Designing a nanobody against a Puppervirus DNA-binding protein

The target was a helix-turn-helix DNA-binding protein from Puppervirus, possibly one domain of it: MSTQLWGQTAQLRLIRARVGLSQHDLASRLGVSRRTYQLMEQGRVPVPAGLLTDLDKVLDDFTAEVEKLRAVLIEKIGETVDLDEHADAWDLSVLAAVANSIPVVVDSAVDREARQKQQEGVLR

The starting nanobody, numbered sequentially along its chain: QVQLQESGGGLVQAGGSLRLSCAASGSTSEINQVDWDRQAPGKQRELVATIIKNDNTSYADSVKGRFTISRDNAKNTVYLQMNSLKPEDTAVYYCNANRITRGGRETDYWGQGTQVTVSS

Modelled complex:
């Protein structure tokens, strides 16, 4: 029988907050249904020990991706970062973590289009 | 599209054992998690056992140590071995398979259920 653990709600919530994901996005990344993850985070279902190992790996991977992206962007301070290239929840969360430590200026296709329409008098 | 068929239910005396099977057919790739739920008359459906990737398992406290969830990937089948059965285990048992993509899309599939009746 695999080992299961009660009393893990605070740890789950803290690690999820550190990677900046919703319950849904983290559950999907762990390969666990949203229902079961929510029950675990509520303390209504115990957590398999192997899932906690998977969660630690998620945090390690996140940290590594943050360091990798920071190394690229620190050489490009002042240049805009196209947010559309960081569209999924994970990539956006990695970018947000980098932005906490170095200045990041962002843009998007939606914002570029709005500025163009404003210049043309379509939007006031 | 995934079809699930439960089997193995029946009538058993308290202290007895049953093994439930949940056979999956159709597009079974990306099924990440299979649960057994149960629903007793007049009660809400409750999660009994879960098996996820790397055969990580979790059990409701009421069945821990008596029930074992397992799977045979070659047969696309998940089992629930139920030992030391009690009248309180009487319920319809449902298999629930969850397809969970990396992008967060989740689809679940339910079987029709199999009745387990434990007499005292």
């Amino acid at each position: 029988m695999s080992t299961q653990l009660w009393g893990q709600t605070a740890q789950l919530r803290l690690i999820r907050a550190r990677v900046g994901l919703s319950q849904h996005d983290l559950a999907s990344r762990l390969g666990v249904s949203r229902r079961t993850y929510q029950l675990m985070e509520q303390g209504r279902v115990p957590v398999p020990a192997g899932l906690l190992t998977d969660l630690d790996k998620v945090l390690d991977d996140f940290t590594a991706e943050v360091e990798k992206l920071r190394a690229v962007l620190i050489e490009k301070i002042g240049e805009t970062v196209d947010l559309d290239e960081h569209a999924d929840a994970w990539d956006l969360s990695v970018l947000a973590a980098v932005a906490n430590s170095i200045p990041v200026v962002v843009d998007s296709a939606v914002d570029r289009e709005a500025r163009q329409k404003q210049q043309e008098g379509v939007l006031r | 599209q995934v079809q699930l068929q439960e089997s193995g239910g029946g009538l058993v005396q308290a202290g007895g054992s049953l093994r439930l099977s949940c056979a999956a057919s159709g597009s079974t790739s990306e099924i990440n998690q299979v649960d057994w739920d149960r629903q007793a008359p007049g009660k809400q459906r409750e999660l009994v056992a879960t098996i996820i990737k790397n055969d990580n398992t979790s059990y409701a406290d009421s069945v821990k140590g008596r029930f074992t969830i397992s799977r045979d990937n070659a047969k696309n089948t998940v089992y629930l071995q139920m030992n030391s059965l009690k009248p309180e285990d009487t319920a319809v048992y449902y298999c629930n398979a969850n397809r969970i993509t990396r992008g967060g899309r989740e689809t679940d599939y339910w079987g029709q259920g199999t009745q387990v009746t434990v007499s005292s």

All structures and outcomes were computed rather than measured, with each effect judged by comparing predicted interfaces.

Step 1. Changing the binder's Asn56 to Tyr, in CDR2, was computed to be favorable. Asn had rested against target Pro48 and Gly50. The longer ring also reached Leu51 and Asp54 and made hydrogen bonds to Asp54 and the Gly50 backbone, while binder Lys53 gained a salt bridge to Asp54. Fuller coverage of this partly nonpolar patch probably helped, and the design became the running best.

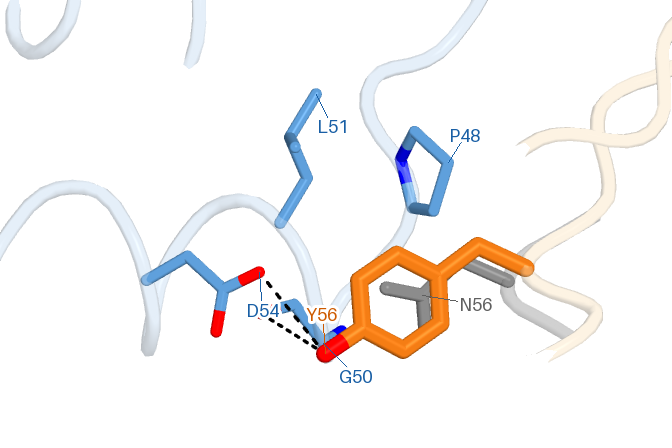
Asn56 to Tyr beside target Pro48, Gly50, Leu51 and Asp54, with the old side chain gray, the new one orange and target residues blue. Here and below, any dashes link polar atoms that lie close in one sampled model; the text goes by what most predictions agree on, which may be fewer bonds.

Step 2. Tyr56 to Ala was computed to be strongly unfavorable. No reliable pose emerged, so the new contacts could not be read. A methyl group was presumably too small to replace the ring against target Pro48, Gly50, Leu51 and Asp54.

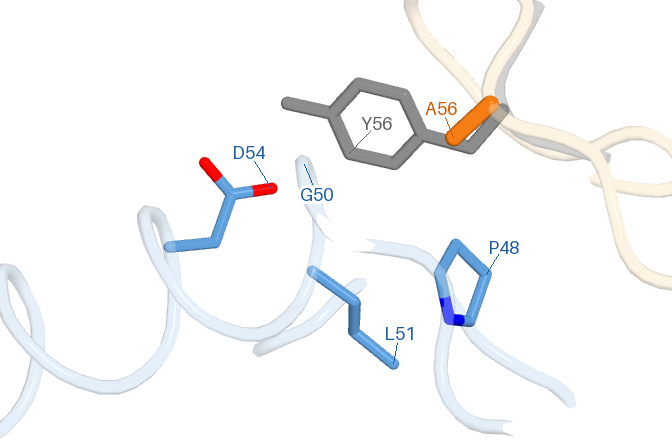
Tyr56 to Ala, with target Pro48, Gly50, Leu51 and Asp54.

Step 3. Gly104 to Ala, in CDR3, came out about neutral. The glycine's backbone hydrogen bond to target His24 gave way to a glancing contact, suggesting that this bond contributed little. The running best kept Gly104.

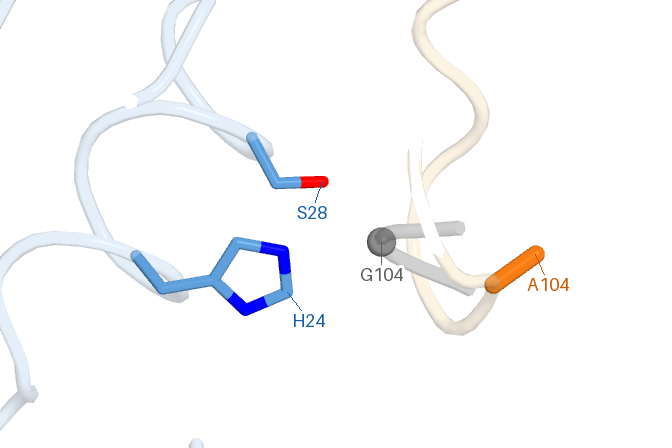
Gly104 to Ala near target His24 and Ser28.

Step 4. For Ile52 to Leu, in CDR2, the computed effect was strongly unfavorable. The side chain exchanged target Leu51 for Val32, binder Lys53 lost its salt bridge to Asp54, and binder Ile100 lost contact with Val32. Since the two isomers are similarly hydrophobic, the cost may have come from how the new shape sat among these particular neighbors.

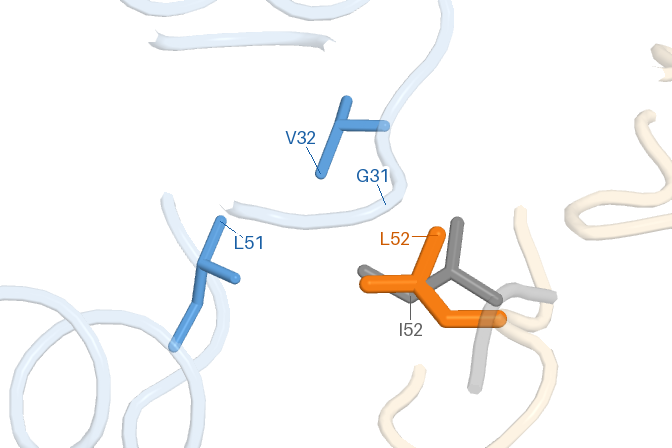
Ile52 to Leu, with target Gly31, Val32 and Leu51.

Step 5. Tyr56 to Phe was also computed to be strongly unfavorable. The ring still lay against target Pro48, Gly50 and Leu51, but lost both hydrogen bonds and all contact with Asp54. Binder Ile52 also moved from Leu51 to Val32. An aromatic ring here seemed to need its hydroxyl, though that need not hold for other shapes.

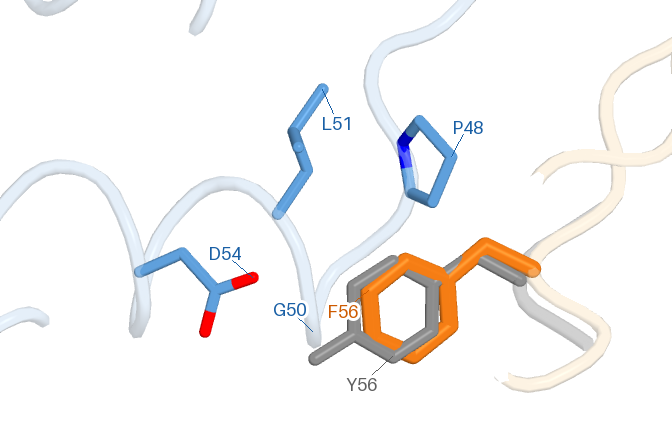
Tyr56 to Phe against target Pro48, Gly50, Leu51 and Asp54.

Step 6. Tyr59 to Gly, in CDR2, was computed to be favorable and gave a new running best. Tyr had only grazed target Pro46, and Gly only grazed Val45 and Pro46, so direct contacts did not explain the gain. Glycine may have let the backbone settle differently: binder Thr57 gained a backbone hydrogen bond to target Gln4, Leu47 traded target Val45 for Arg35, and Ile52 traded Leu51 for Val32.

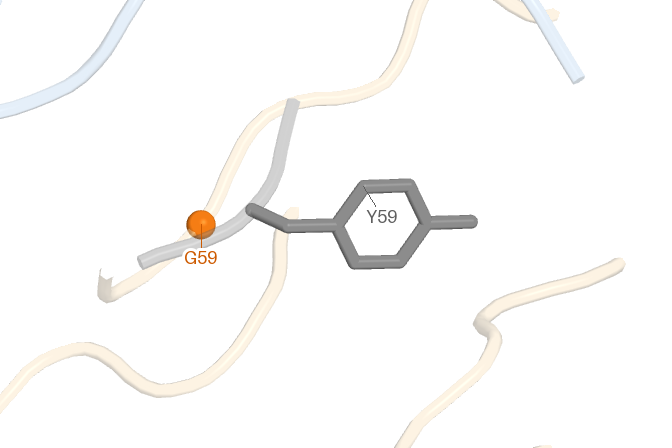
Tyr59 to Gly, with no target residue close enough to be drawn.

Step 7. Together, Asn32 to His, Thr57 to Leu, Ile100 to Asn and Glu106 to His were computed to be unfavorable. Position 32, in CDR1, remained marginal, while Leu57 lost the hydrogen bonds to target Ser2 and Gln4. In CDR3, polar Asn100 gave up the packing against target Ser28, Val32 and Ser33, and His106 lost the hydrogen bond to the Arg34 backbone. No single loss could be blamed.

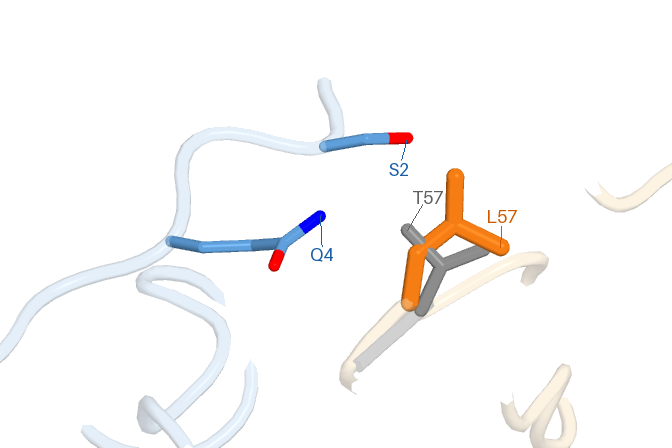
Thr57 to Leu beside target Ser2 and Gln4.

Step 8. The computed result for Tyr56 to Ile was unfavorable. Ile kept target Pro48 and Gly50 but lost Leu51, Asp54 and both hydrogen bonds, and neighboring binder Thr57 lost its bonds to Gln4. A side chain branching so near the backbone probably lacked the reach to cover the patch.

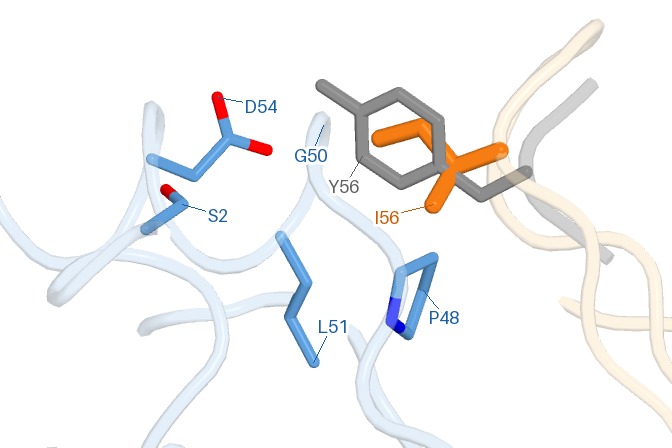
Tyr56 to Ile, with target Ser2, Pro48, Gly50, Leu51 and Asp54.

Step 9. Combining Thr50 to Asp, Tyr56 to Asp, Asn96 to Asp and Arg102 to Ser was computed to be strongly unfavorable. The binder adopted another pose, with Asp56 leaving its patch for a salt bridge to target Arg44 and Ser102 meeting Thr3 and Gly50. Asp50 and Asp96, replacing residues that had brushed target Thr36 and Arg35, found no stable partners. Losing the ring and adding so much negative charge could both have contributed.

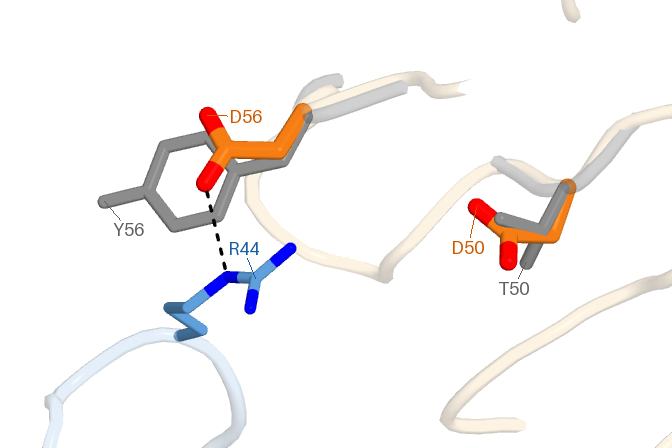
Tyr56 to Asp and Thr50 to Asp with target Arg44, the old binder laid onto the new pose.

Step 10. Ser58 to Ile, in CDR2, was computed to be unfavorable. A hydrogen bond to the target's Pro46 backbone was replaced by packing against Val45, Pro46 and Pro48. Binder Thr57 and Gly104 lost hydrogen bonds to target Gln4 and His24, suggesting that the extra bulk disturbed the fit elsewhere.

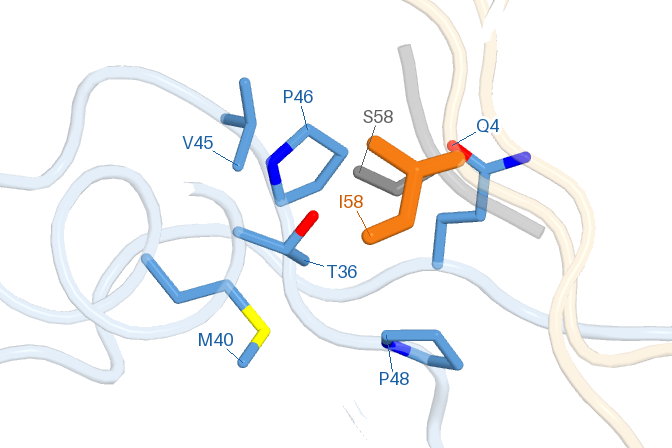
Ser58 to Ile among target Gln4, Thr36, Met40, Val45, Pro46 and Pro48.

Step 11. With Ser58 to Met, the computed effect was strongly unfavorable. Met reached target Thr36 as well as Val45, Pro46 and Pro48, but the hydrogen bond to Pro46 disappeared, as did one from binder Thr57 to Gln4. Despite its nonpolar walls, this space seemed poorly suited to a large side chain.

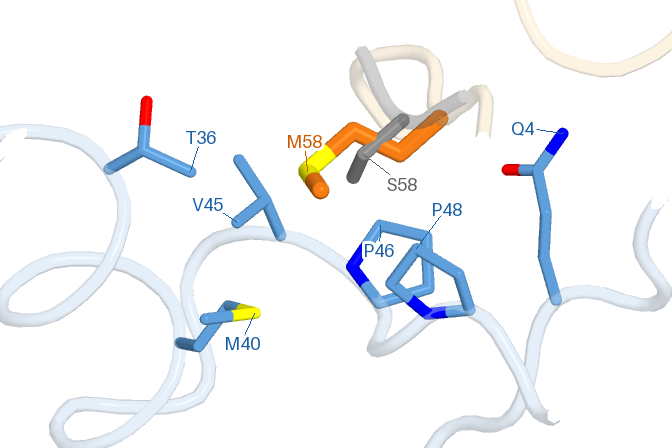
Ser58 to Met among target Gln4, Thr36, Met40, Val45, Pro46 and Pro48.

Step 12. Thr57 to Tyr was computed to be unfavorable. Thr had bonded to target Ser2 and Gln4 through both backbone and side chain, whereas Tyr kept only the backbone bond to Ser2. Binder Gly59 picked up a bond to Gln4, but a short hydroxyl side chain appeared to suit the target's N-terminal segment better.

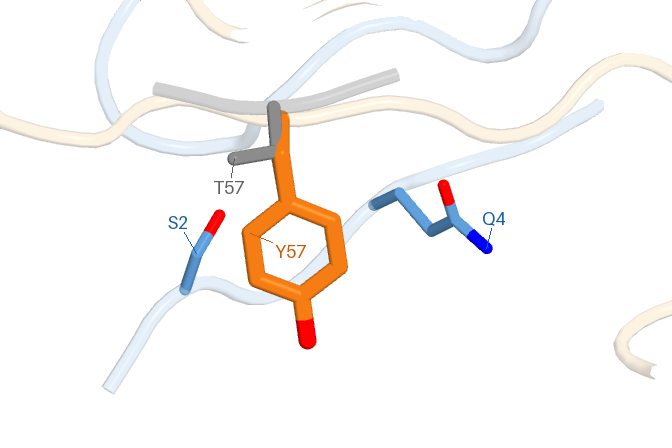
Tyr replacing Thr57 beside target Ser2 and Gln4.

Step 13. As a group, Ser58 to Thr, Asn98 to Asp, Arg102 to Lys and Glu106 to Arg were computed to be unfavorable. Thr58 kept the bond to target Pro46 and added Pro48, Asp98 settled against Ser33, and Lys102 no longer sat near the like-charged Arg29. However, Arg106 lost its contacts with target Ser33 and Arg34, and binder Ile100 lost its packing. Reversing a charge near Arg34 was a plausible culprit, but was not tested alone.

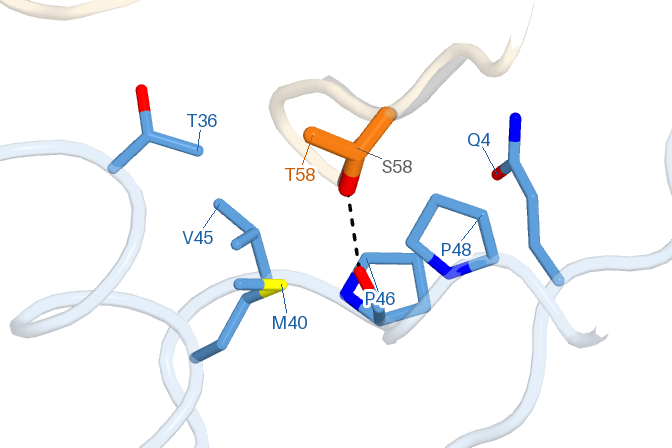
Ser58 to Thr, with target Gln4, Thr36, Met40, Val45, Pro46 and Pro48.

Step 14. Gln33 to Phe, in CDR1, was computed to be strongly unfavorable. The binder's Gln had hydrogen bonded to target Ser33 and Thr36, whereas Phe could only lean on Val32 and Ser33. The pose shifted and binder Tyr56 lost both hydrogen bonds, suggesting that polar contacts at position 33 helped position the whole binder.

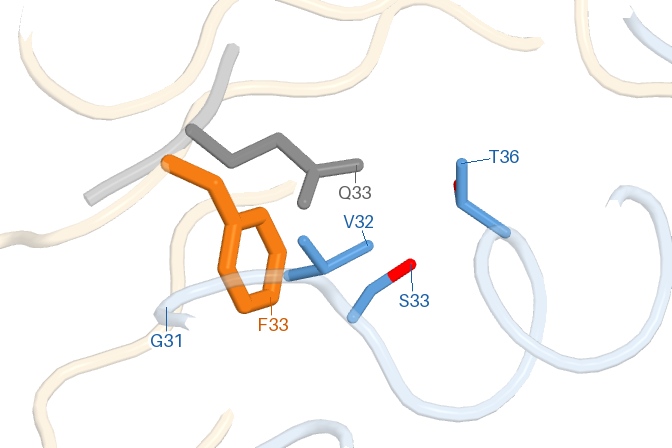
Gln33 to Phe beside target Gly31, Val32, Ser33 and Thr36.

Step 15. Tyr56 to Leu was computed to make little difference, and Tyr stayed. Leu covered target Pro48, Gly50 and Leu51 without hydrogen bonds, which showed that those bonds were not indispensable. Reaching Leu51 may have set it apart from Ile. Phe had touched the same residues and fared badly, albeit before Gly59 was present, and the contacts did not explain that difference.

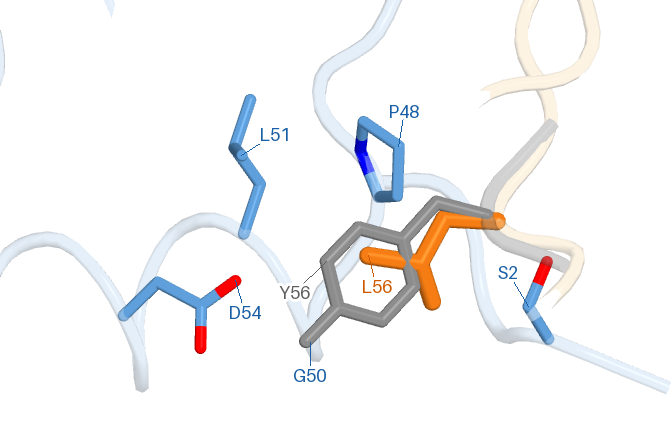
Tyr56 to Leu, with target Ser2, Pro48, Gly50, Leu51 and Asp54.

Step 16. Ile52 to Met had a roughly neutral computed effect. Met kept target Val32 and extended to Met40 and Pro48, so there was apparently room for a flexible hydrophobic chain but no benefit from it. The running best was unchanged.

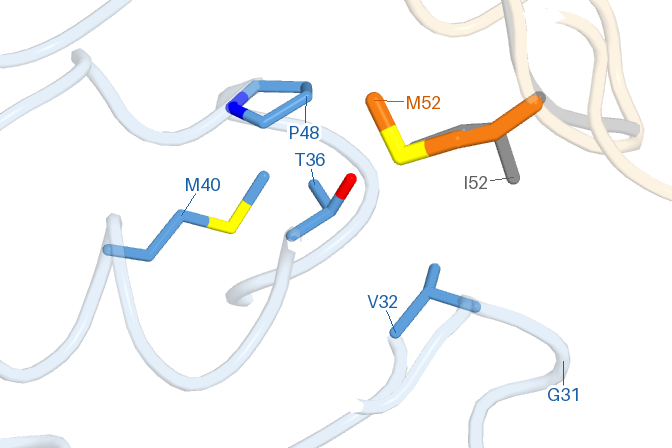
Ile52 to Met among target Gly31, Val32, Thr36, Met40 and Pro48.

Step 17. Gln33 to Glu, Val34 to Tyr, Ile52 to Leu and Ser58 to Ala were together computed to be favorable, and all entered the running best. Glu33 kept the hydrogen bonds to target Ser33 and Thr36 and added packing against both, while Tyr34, like Val, made no lasting target contact. Leu52 now touched both target Val32 and Leu51, and Ala58 traded its predecessor's hydrogen bond for packing against Pro46 and Pro48. Binder Asp61 gained a backbone bond to target Arg44, and Gly59 replaced Thr57 as the partner of Gln4. No change could be credited alone, but the contrast with step 4 suggested that Leu52 depended on its surroundings.

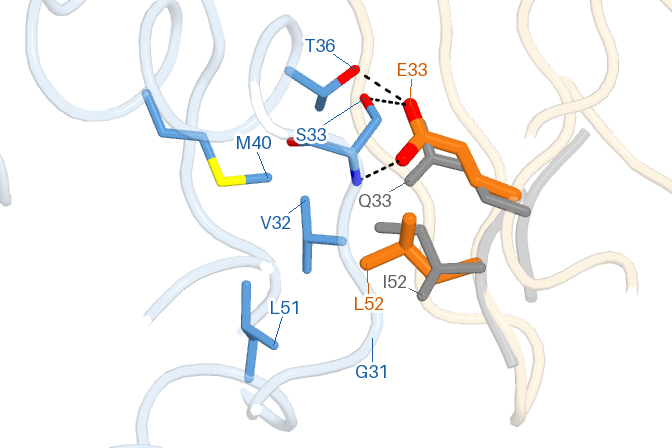
Gln33 to Glu and Ile52 to Leu, with target Gly31, Val32, Ser33, Thr36, Met40 and Leu51.

Step 18. Thr50 to Tyr, in CDR2, was computed to be unfavorable. Thr had rested on target Thr36, and Tyr added Met40, Val45, Pro48 and a hydrogen bond to the Pro46 backbone. Yet binder Ala58 lost Pro48 and Asp61 lost its packing and backbone bond with Arg44, so the ring probably gained its contacts by displacing its neighbors.

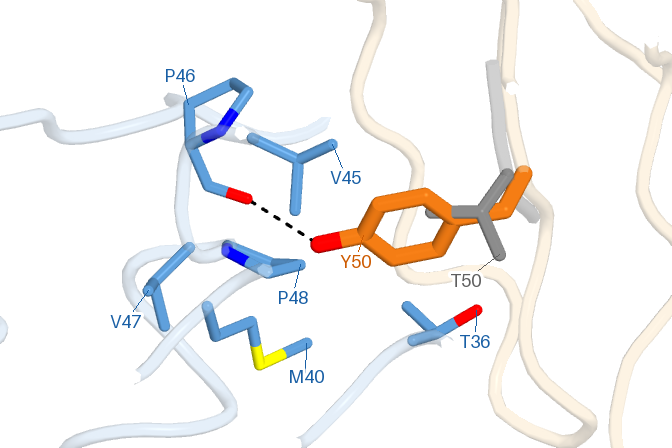
Thr50 to Tyr among target Thr36, Met40, Val45, Pro46, Val47 and Pro48.

The overall best was the design from step 17, carrying Glu33, Tyr34, Leu52, Tyr56, Ala58 and Gly59. Its interface was predicted with confidence and computed to be far more favorable than the starting one.

Its sequence: QVQLQESGGGLVQAGGSLRLSCAASGSTSEINEYDWDRQAPGKQRELVATILKNDYTAGADSVKGRFTISRDNAKNTVYLQMNSLKPEDTAVYYCNANRITRGGRETDYWGQGTQVTVSS

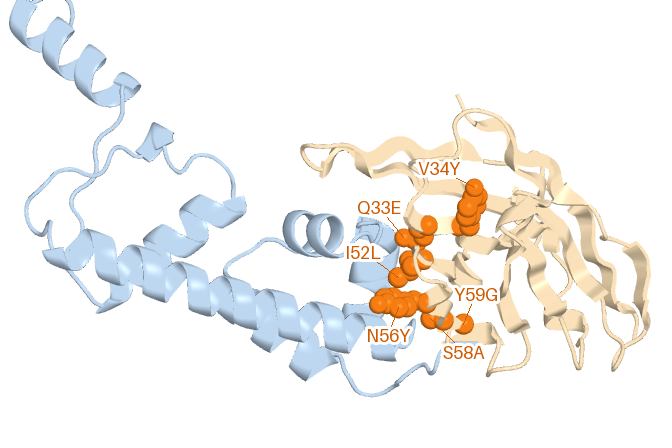
The final complex, with the target pale blue, the binder pale orange and side chains that differ from the start as orange spheres.

Overall, the predictions favored a binder with a side chain at 56 that covered target Pro48, Gly50 and Leu51: Tyr, which also bonded to Asp54, or Leu, which did about as well. They favored a hydrogen-bonding Gln or Glu at 33 facing target Ser33 and Thr36, Thr at 57 beside Ser2, and Gly at 59. Position 52 took a hydrophobic chain near target Val32 and Leu51, with the best shape depending on its neighbors, while 50 and 58 did best small.

The best model also paired binder Asp35 and Asp37 with target Arg35, Asp61 with Arg44, Leu47 with Leu39, Ile100 with Val32, and Glu106 with the Arg34 backbone, although none of these binder residues was changed alone. The predictions argued against Ala, Ile or Phe at 56, Phe at 33, and bulk at 50, 57 or 58, where large side chains tended to cost contacts that were already in place.